A single tryptophan, the only one in its chain, lies in a loop near the C-terminus of the target, a DUF1830 domain-containing protein from Nodosilinea. It marks one edge of the site, which continues across strands bearing leucines and tyrosines. The binder is a nanobody, numbered here sequentially along its chain and not by an antibody scheme. All structures and binding effects below are model predictions, and experiments might show otherwise.

Target sequence: MAYILSLLATESPTKSTPPLLCYHINDTCTTQIVRVMRASVCHFERIIFAGERILFEAFPDSYLEISSSLLGETLTSQIACRLLQVSEWAEA

Starting nanobody: EVQLVESGGGQVETGGSLRLSCQASGSTSSIEFMAWFRQRPGKEREFVATIFLDNGEATYGSSVKGRFTISRDNAKSTVYLQMNSLKPEDTAVYYCYAFYNSRPSWGQGTQVTVSS

Modelled complex:
Amino acid sequence: MAYILSLLATESPTKSTPPLLCYHINDTCTTQIVRVMRASVCHFERIIFAGERILFEAFPDSYLEISSSLLGETLTSQIACRLLQVSEWAEA
Amino acid sequence: EVQLVESGGGQVETGGSLRLSCQASGSTSSIEFMAWFRQRPGKEREFVATIFLDNGEATYGSSVKGRFTISRDNAKSTVYLQMNSLKPEDTAVYYCYAFYNSRPSWGQGTQVTVSS
């Protein structure tokens, strides 16, 4: 399953820093809630079921907040969107 | 491994159109999505358009939305970028990209020049 998002409707004040194309896959067996965050402001929120993946745009200083529930506890982690960008992956 | 060959670049006047093609070969059944990136003179490489090969779902960078269209022909393992209403700031080397088994594959790039 695949899902493509475009999250950037606001023009950047800087003309030299384009948004990044980022990739995330929920490779767990739990449902995730993901949020694209910048300066603690949530720009987008989405439910990502197990095995689903998204492509999304993000500014380089954004992070992805990932929340899931396991055994009644909410687990939250954060990943800088720079680490999710598809264009910076080196050839193996 | 996946190999990508771009074609269709060239020179065109402002307001004109060009169509880029990218043909994939090799392990093409493993490609999840393909994309176009570009690098304008003096700028970092930037996203232009992407398409998932299984369902044809596509999205675009904000600077090209409404002017560019990405499409696919899975029988030919080829994606296209239709570029309309071209502007001088669209001048760049355009790169085809494929995401395959969690790994990138890049084309060699094709020059697009938009004259005023």
């Amino acid at each position: 399953m695949a899902y493509i998002l475009s999250l950037l409707a606001t023009e950047s004040p800087t003309k030299s820093t384009p948004p990044l194309l980022c990739y995330h896959i929920n490779d767990t067996c739990t449902t995730q809630i993901v949020r694209v965050m910048r300066a603690s402001v949530c720009h987008f929120e989405r439910i990502i079921f197990a095995g689903e993946r998204i492509l999304f745009e993000a500014f380089p200083d954004s992070y992805l907040e990932i929340s899931s529930s396991l055994l009644g506890e909410t687990l939250t982690s954060q990943i800088a969107c720079r680490l999710l960008q598809v264009s910076e992956w080196a050839e193996a | 491994e996946v190999q990508l060959v771009e074609s269709g670049g060239g020179q065109v006047e402002t307001g004109g159109s060009l169509r880029l093609s990218c043909q994939a070969s090799g392990s093409t059944s493993s490609i999840e999505f393909m994309a176009w990136f570009r690098q304008r003179p003096g700028k970092e490489r930037e996203f232009v358009a992407t398409i998932f090969l299984d369902n044809g779902e596509a999205t675009y960078g904000s600077s090209v939305k409404g002017r560019f269209t990405i499409s696919r022909d899975n029988a030919k393992s080829t994606v296209y970028l239709q570029m309309n209403s071209l502007k001088p700031e669209d001048t760049a080397v355009y790169y085809c990209y494929a995401f395959y088994n969690s790994r990138p594959s890049w084309g060699q790039g094709t020059q697009v020049t938009v004259s005023s």

At the start, the binder's CDR3 meets that tryptophan, W89, through F99 and P104. In CDR1, F33 rests against the target's Y23, L55 and V86, while CDR2 lies along the target's N-terminal strand. Each variant is built on the best design so far, the incumbent, and compared with it.

The first variant, E to Q at position 32 with D to Y at position 54, is predicted to be strongly affinity-lowering. In the incumbent, E32 forms a hydrogen bond with the target's Y23 and a salt bridge with its R53, whereas D54 in CDR2 only grazes the target's A2. Glutamine can still hydrogen-bond but has no charge to offer R53. That may be the cost, although the model cannot place this variant reliably and the tyrosine could also contribute.

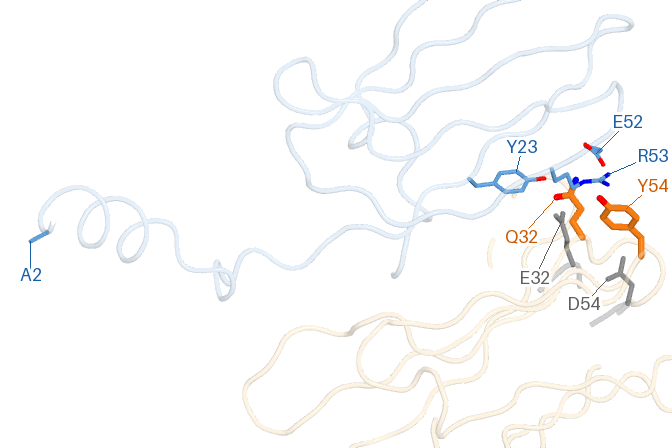
E to Q at position 32 and D to Y at position 54, with old side chains in gray, new ones in orange, and the target's A2, Y23, E52 and R53 in blue. Each close-up shows one of several predicted models, with close polar atoms joined by dashes; only those that persist from model to model count as bonds in the text.

The modeled complex suggests that E to L at position 32, with D to L at position 54, greatly loosens binding. Again no dependable pose emerges. Leucine can supply neither the hydrogen bond nor the salt bridge of E32. Both variants so far also remove two negative charges, so the positions cannot be judged separately.

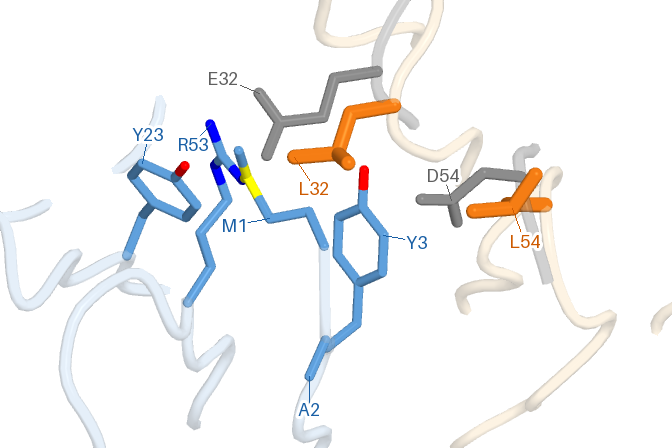
E to L at position 32 and D to L at position 54, near the target's Y3, Y23 and R53.

Given F to Y at position 33 and Y to F at position 97, the model expects much diminished binding. One substitution adds a hydroxyl to a ring nestled against the target's Y23, L55 and V86. The other removes the hydroxyl of a CDR3 tyrosine that hydrogen-bonds to the backbone of V86. Either could be costly, and the pose is too uncertain to tell.

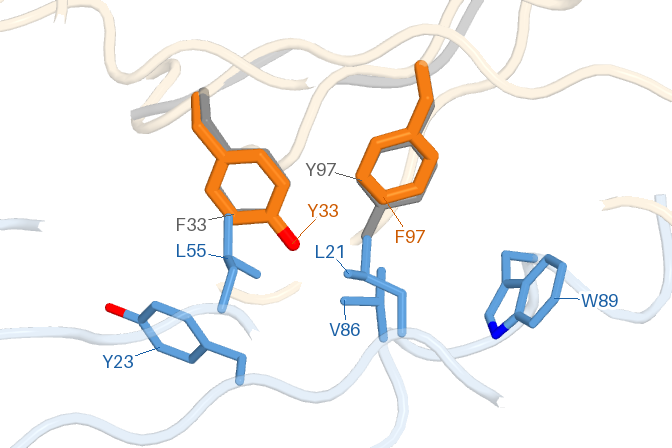
F to Y at position 33 and Y to F at position 97, among the target's L21, Y23, L55, V86 and W89.

The variant with T to S at position 50, F to L at position 52 and Y to F at position 97 is predicted to lower affinity sharply. In the incumbent's CDR2, T50 just reaches the target's I4, L21 and L55, and F52 covers A2, Y3, I4 and L55. Shrinking both while giving up the Y97 hydrogen bond plausibly leaves too little to hold this arrangement, and the model finds no convincing alternative.

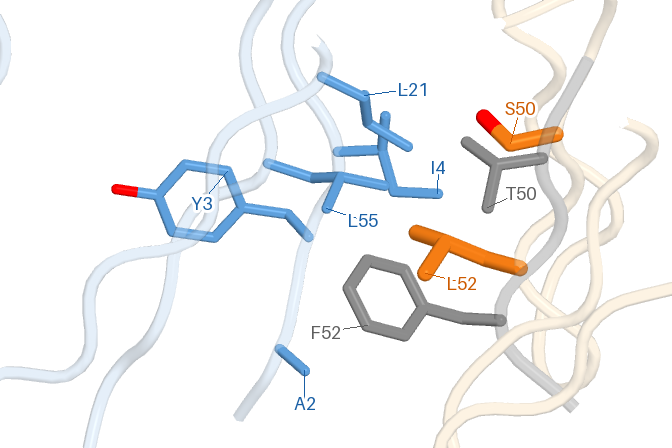
F to L at position 52 and T to S at position 50, beside the target's A2, Y3, I4, L21 and L55.

Modeling suggests that E to S at position 32, together with F to L at position 99, loosens binding severely. The docking is unresolved. Serine is short and uncharged, a poor partner for the target's R53, and leucine lacks the flat ring that F99 sets against the target's Y23 and W89.

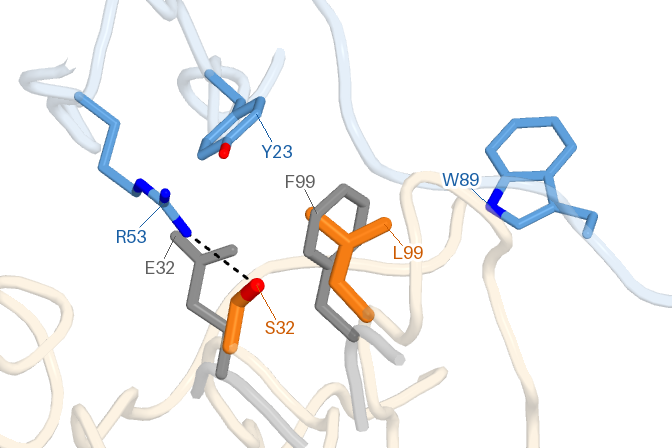
E to S at position 32 and F to L at position 99, with the target's Y23, R53 and W89.

With T to V at position 50 and R to M at position 103, expected binding is essentially unaltered. Valine swaps threonine's hydroxyl for a methyl and turns a glancing contact with the target's L21 into a firm one. In CDR3, R103 has no steady partner, and methionine only brushes the target's A90 and A92. A nonpolar side chain appears to be tolerated at position 50, but the starting design remains the incumbent.

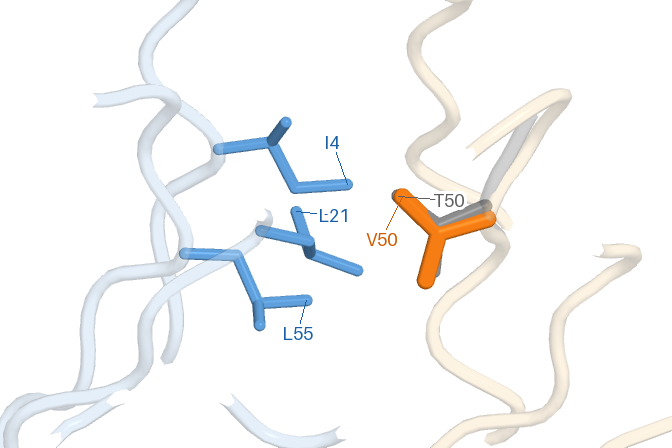
T to V at position 50, facing the target's I4, L21 and L55.

The variant carrying N to D at position 55, A to T at position 58 and N to R at position 101 is predicted to be affinity-lowering. These are peripheral positions. Before and after, 55 skims the target's A2, 58 skims its I4, and 101 has no lasting contact. Elsewhere the binder's T50 settles against the target's L55 while F52 leaves Y3, but the contacts do not clearly explain the decline.

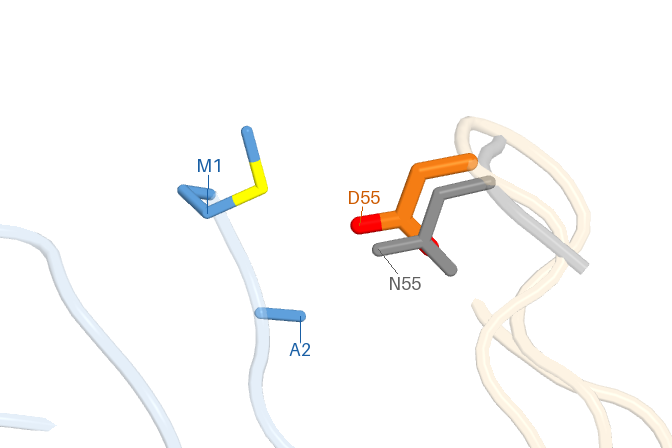
N to D at position 55, next to the target's M1 and A2.

The model suggests that F to K at position 33, with T to V at position 59, greatly loosens binding. It yields no trustworthy pose. T59 in CDR2 leans on the target's I4, and valine is close to it in shape. Lysine is the likelier cause, since it brings a charge to the largely nonpolar patch of Y23, L55 and V86.

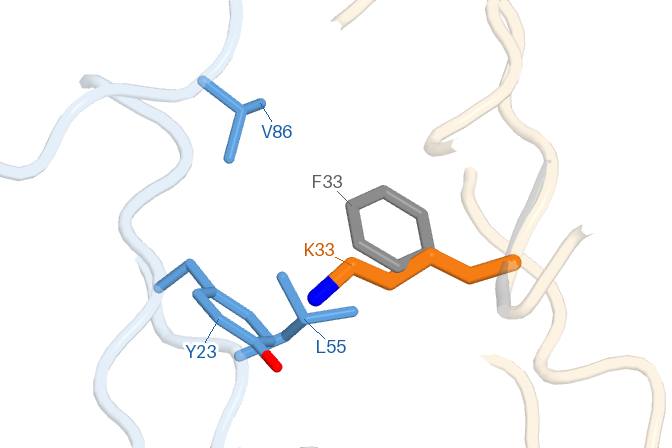
F to K at position 33, with the variant laid onto the earlier design's pose beside the target's Y23, L55 and V86.

Given F to M at position 52 and R to S at position 103, the model expects about the same binding. The pose shifts, however. M52 keeps the target's Y3 and gains L5 in place of A2, I4 and L55, while the binder's E57 and T59 both release I4. S103 makes only a faint contact with the target's A92. The N-terminal strand seems able to meet CDR2 in more than one way. The incumbent stays.

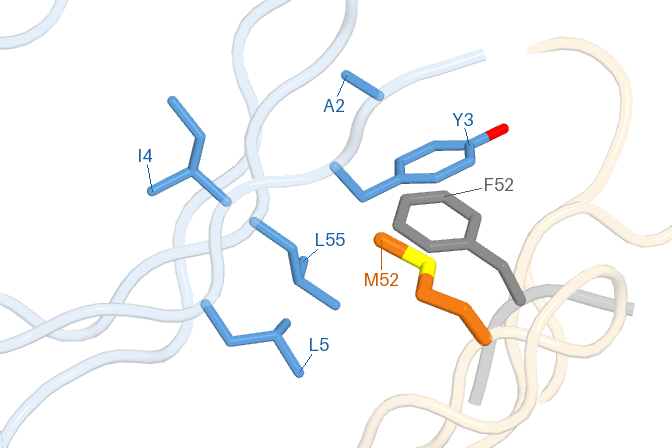
F to M at position 52, along the target's A2, Y3, I4, L5 and L55.

The pairing of F to D at position 52 and Y to W at position 97 is predicted to be strongly affinity-lowering. No reliable complex is obtained. Aspartate puts a charge where phenylalanine and methionine offer a nonpolar surface, and tryptophan may crowd the target's V86 while lacking tyrosine's hydroxyl.

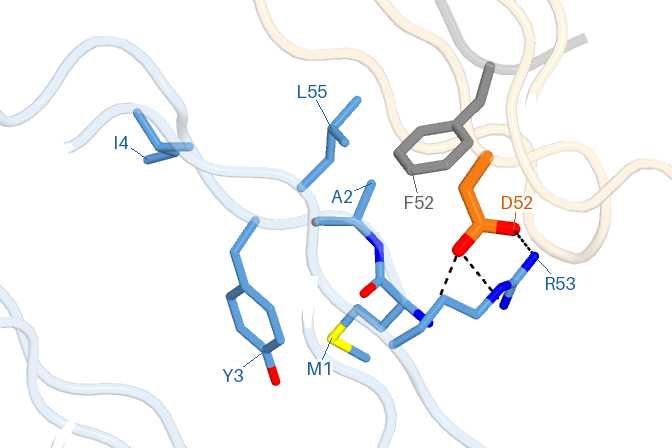
F to D at position 52, near the target's N-terminal residues, R53 and L55.

The modeled complex suggests that G to D at position 56, with T to M at position 59, tightens binding. Where threonine reaches only the target's I4, the longer methionine also lies against S6, F56 and E57. The binder's framework E46 loses the target's P18. Position 56 of the binder has no steady contact in either form, so methionine is the more likely source of the gain, though it is not tested alone. This variant becomes the incumbent.

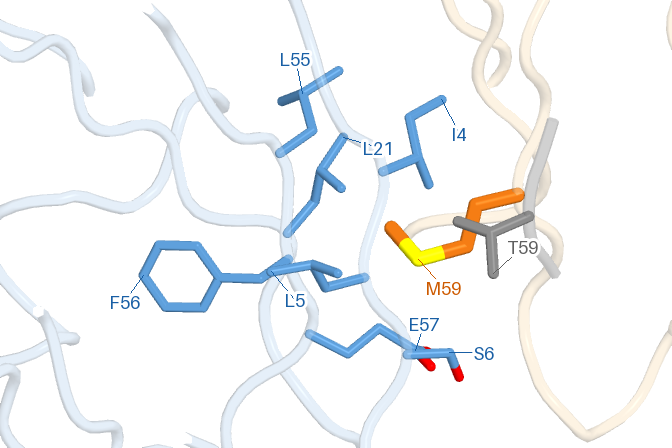
T to M at position 59, with the target's I4, S6, F56, E57 and neighboring leucines.

Given E to L at position 57 and A to L at position 58, the model expects diminished binding. In the incumbent, the binder's E57 rests on the target's I4 and hydrogen-bonds to its backbone. L57 contacts L5 instead and cannot make that bond with its side chain, while position 58 trades a light touch on I4 for one on L5. The binder's M59 gains L5 but loses S6, P104 gains A90, and T50 loses L21. In this arrangement, the added nonpolar contacts apparently do not repay the losses.

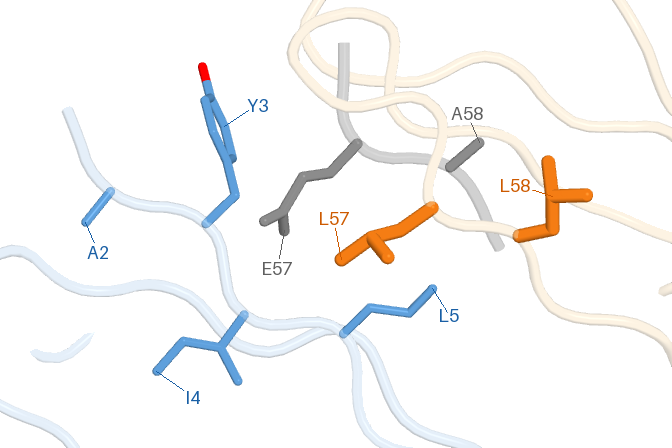
E to L at position 57 and A to L at position 58, beside the target's A2, Y3, I4 and L5.

The variant combining F to W at position 33, F to L at position 52 and Y to F at position 97 is predicted to be affinity-enhancing. The pose moves. The larger W33 keeps the target's L55 and V86 and exchanges Y23 for L5 and L21. L52 now meets L5 and L7, and F97 lies against V86 and W89 without the backbone hydrogen bond. The binder's E57 and M59 move from I4 to L7, E32 loses its hydrogen bond to Y23, and framework E44 gains a salt bridge with the target's R82.

The substitutions at 52 and 97 both appeared earlier in variants that fared poorly, so their value seems to depend on context. Perhaps tryptophan fills space that the smaller leucine frees, but no variant isolates it. All three pass into the new incumbent.

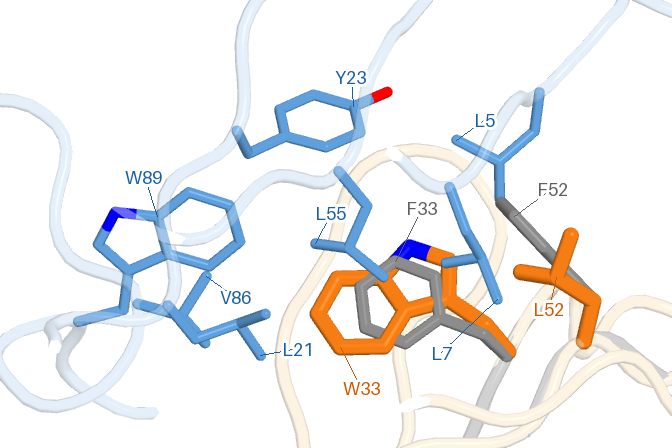
F to W at position 33 and F to L at position 52, with the old binder laid onto the new pose among the target's L5, L7, L21, L55 and V86.

Modeling suggests that W to Y at position 33, with S to N at position 105, loosens binding drastically. The binder can no longer be placed with confidence. S105 in CDR3 only grazes the target's E91, whereas W33 spans L5, L21, L55 and V86. Tyrosine is smaller and adds a hydroxyl. Its presence at 33 in both this and an earlier poor variant hints that it suits this nonpolar patch badly.

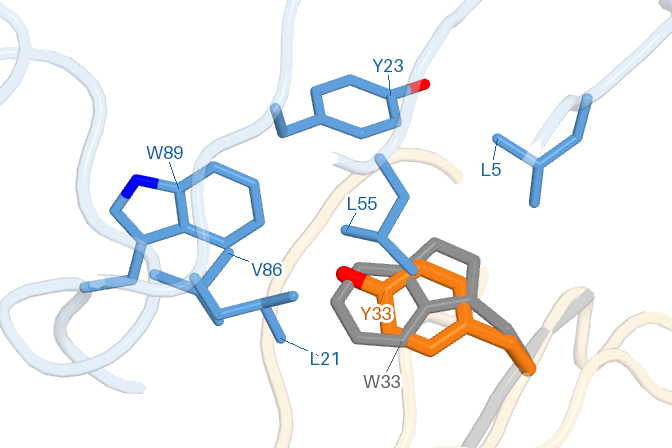
W to Y at position 33, with the variant laid onto the earlier design's pose near the target's L5, L21, L55 and V86.

Given T to L at position 50 and E to S at position 57, the model expects improved binding. L50 keeps threonine's contacts with the target's L21 and L55 and extends to L5, a good chemical match for this leucine cluster. Position 57, whose hydrogen bond to I4 belongs to the earlier pose, gives up L7 and now just brushes L5. The gain comes despite losses between binder E32 and target R53, binder F37 and target L21, and binder M59 and target E57. Better filling of the cluster is the likely reason, and both substitutions enter the incumbent.

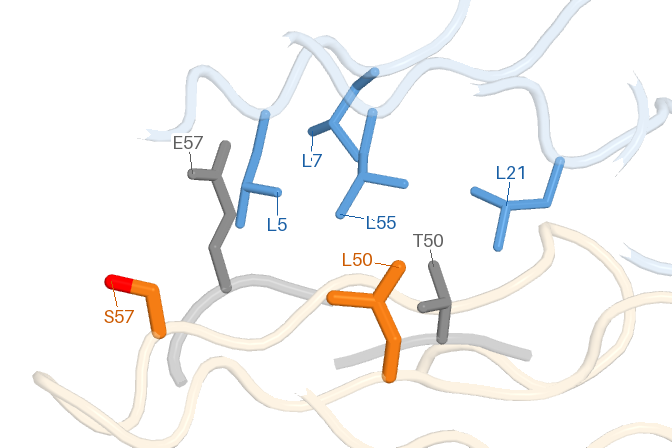
T to L at position 50 and E to S at position 57, with the target's L5, L7, L21 and L55.

The variant with L to N at position 50, L to F at position 52 and F to T at position 99 is predicted to lower affinity steeply. Its pose is undetermined. Asparagine brings a polar amide to the leucine cluster, phenylalanine may no longer fit where L52 meets the target's Y3 and L5, and threonine removes the ring facing Y23 and W89. Any of these could be responsible.

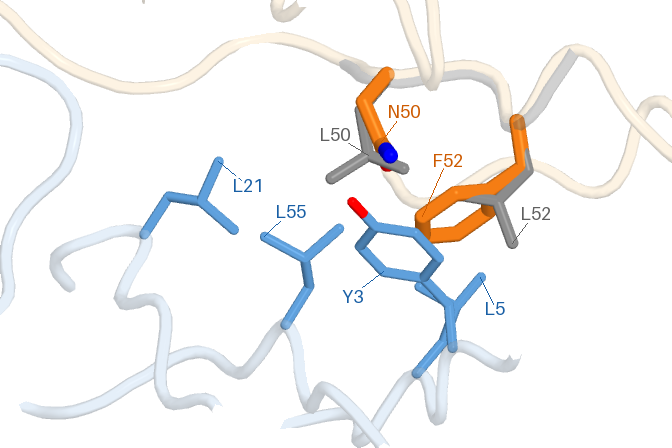
L to F at position 52 and L to N at position 50, with the variant laid onto the earlier design's pose beside the target's Y3, L5, L21 and L55.

The best design overall therefore carries W33, L50, L52, D56, S57, M59 and F97. It is predicted to bind far better than the start, with a confidently modeled interface.

Final nanobody: EVQLVESGGGQVETGGSLRLSCQASGSTSSIEWMAWFRQRPGKEREFVALILLDNDSAMYGSSVKGRFTISRDNAKSTVYLQMNSLKPEDTAVYYCFAFYNSRPSWGQGTQVTVSS

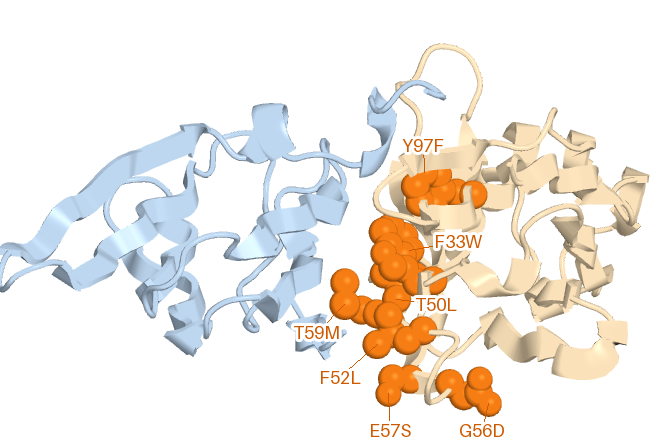
The whole final complex, with the target in pale blue, the binder in pale orange, and side chains that differ from the start as orange spheres.

For this target, the predictions favor broad nonpolar coverage of Y3, L5, L7, L21, L55 and V86. The binder supplies it with a large aromatic at 33, leucines at 50 and 52, and a long, flexible methionine at 59. Around the target's W89 they favor rings: F97, F99 and P104, with framework W106 hydrogen-bonding to its backbone. Polar contacts complete the interface, pairing the binder's E44 with R82, S105 with E91, and E32 with Y3. Glutamate is worth keeping at 32, since every variant replacing it fares badly, even though its original salt bridge is gone by the end.

The predictions argue against tyrosine or lysine at 33, serine or asparagine at 50, aspartate at 52, and loss of the ring at 99. Each of these was tried alongside other substitutions, so they are cautions, and they are worth revisiting whenever the pose shifts.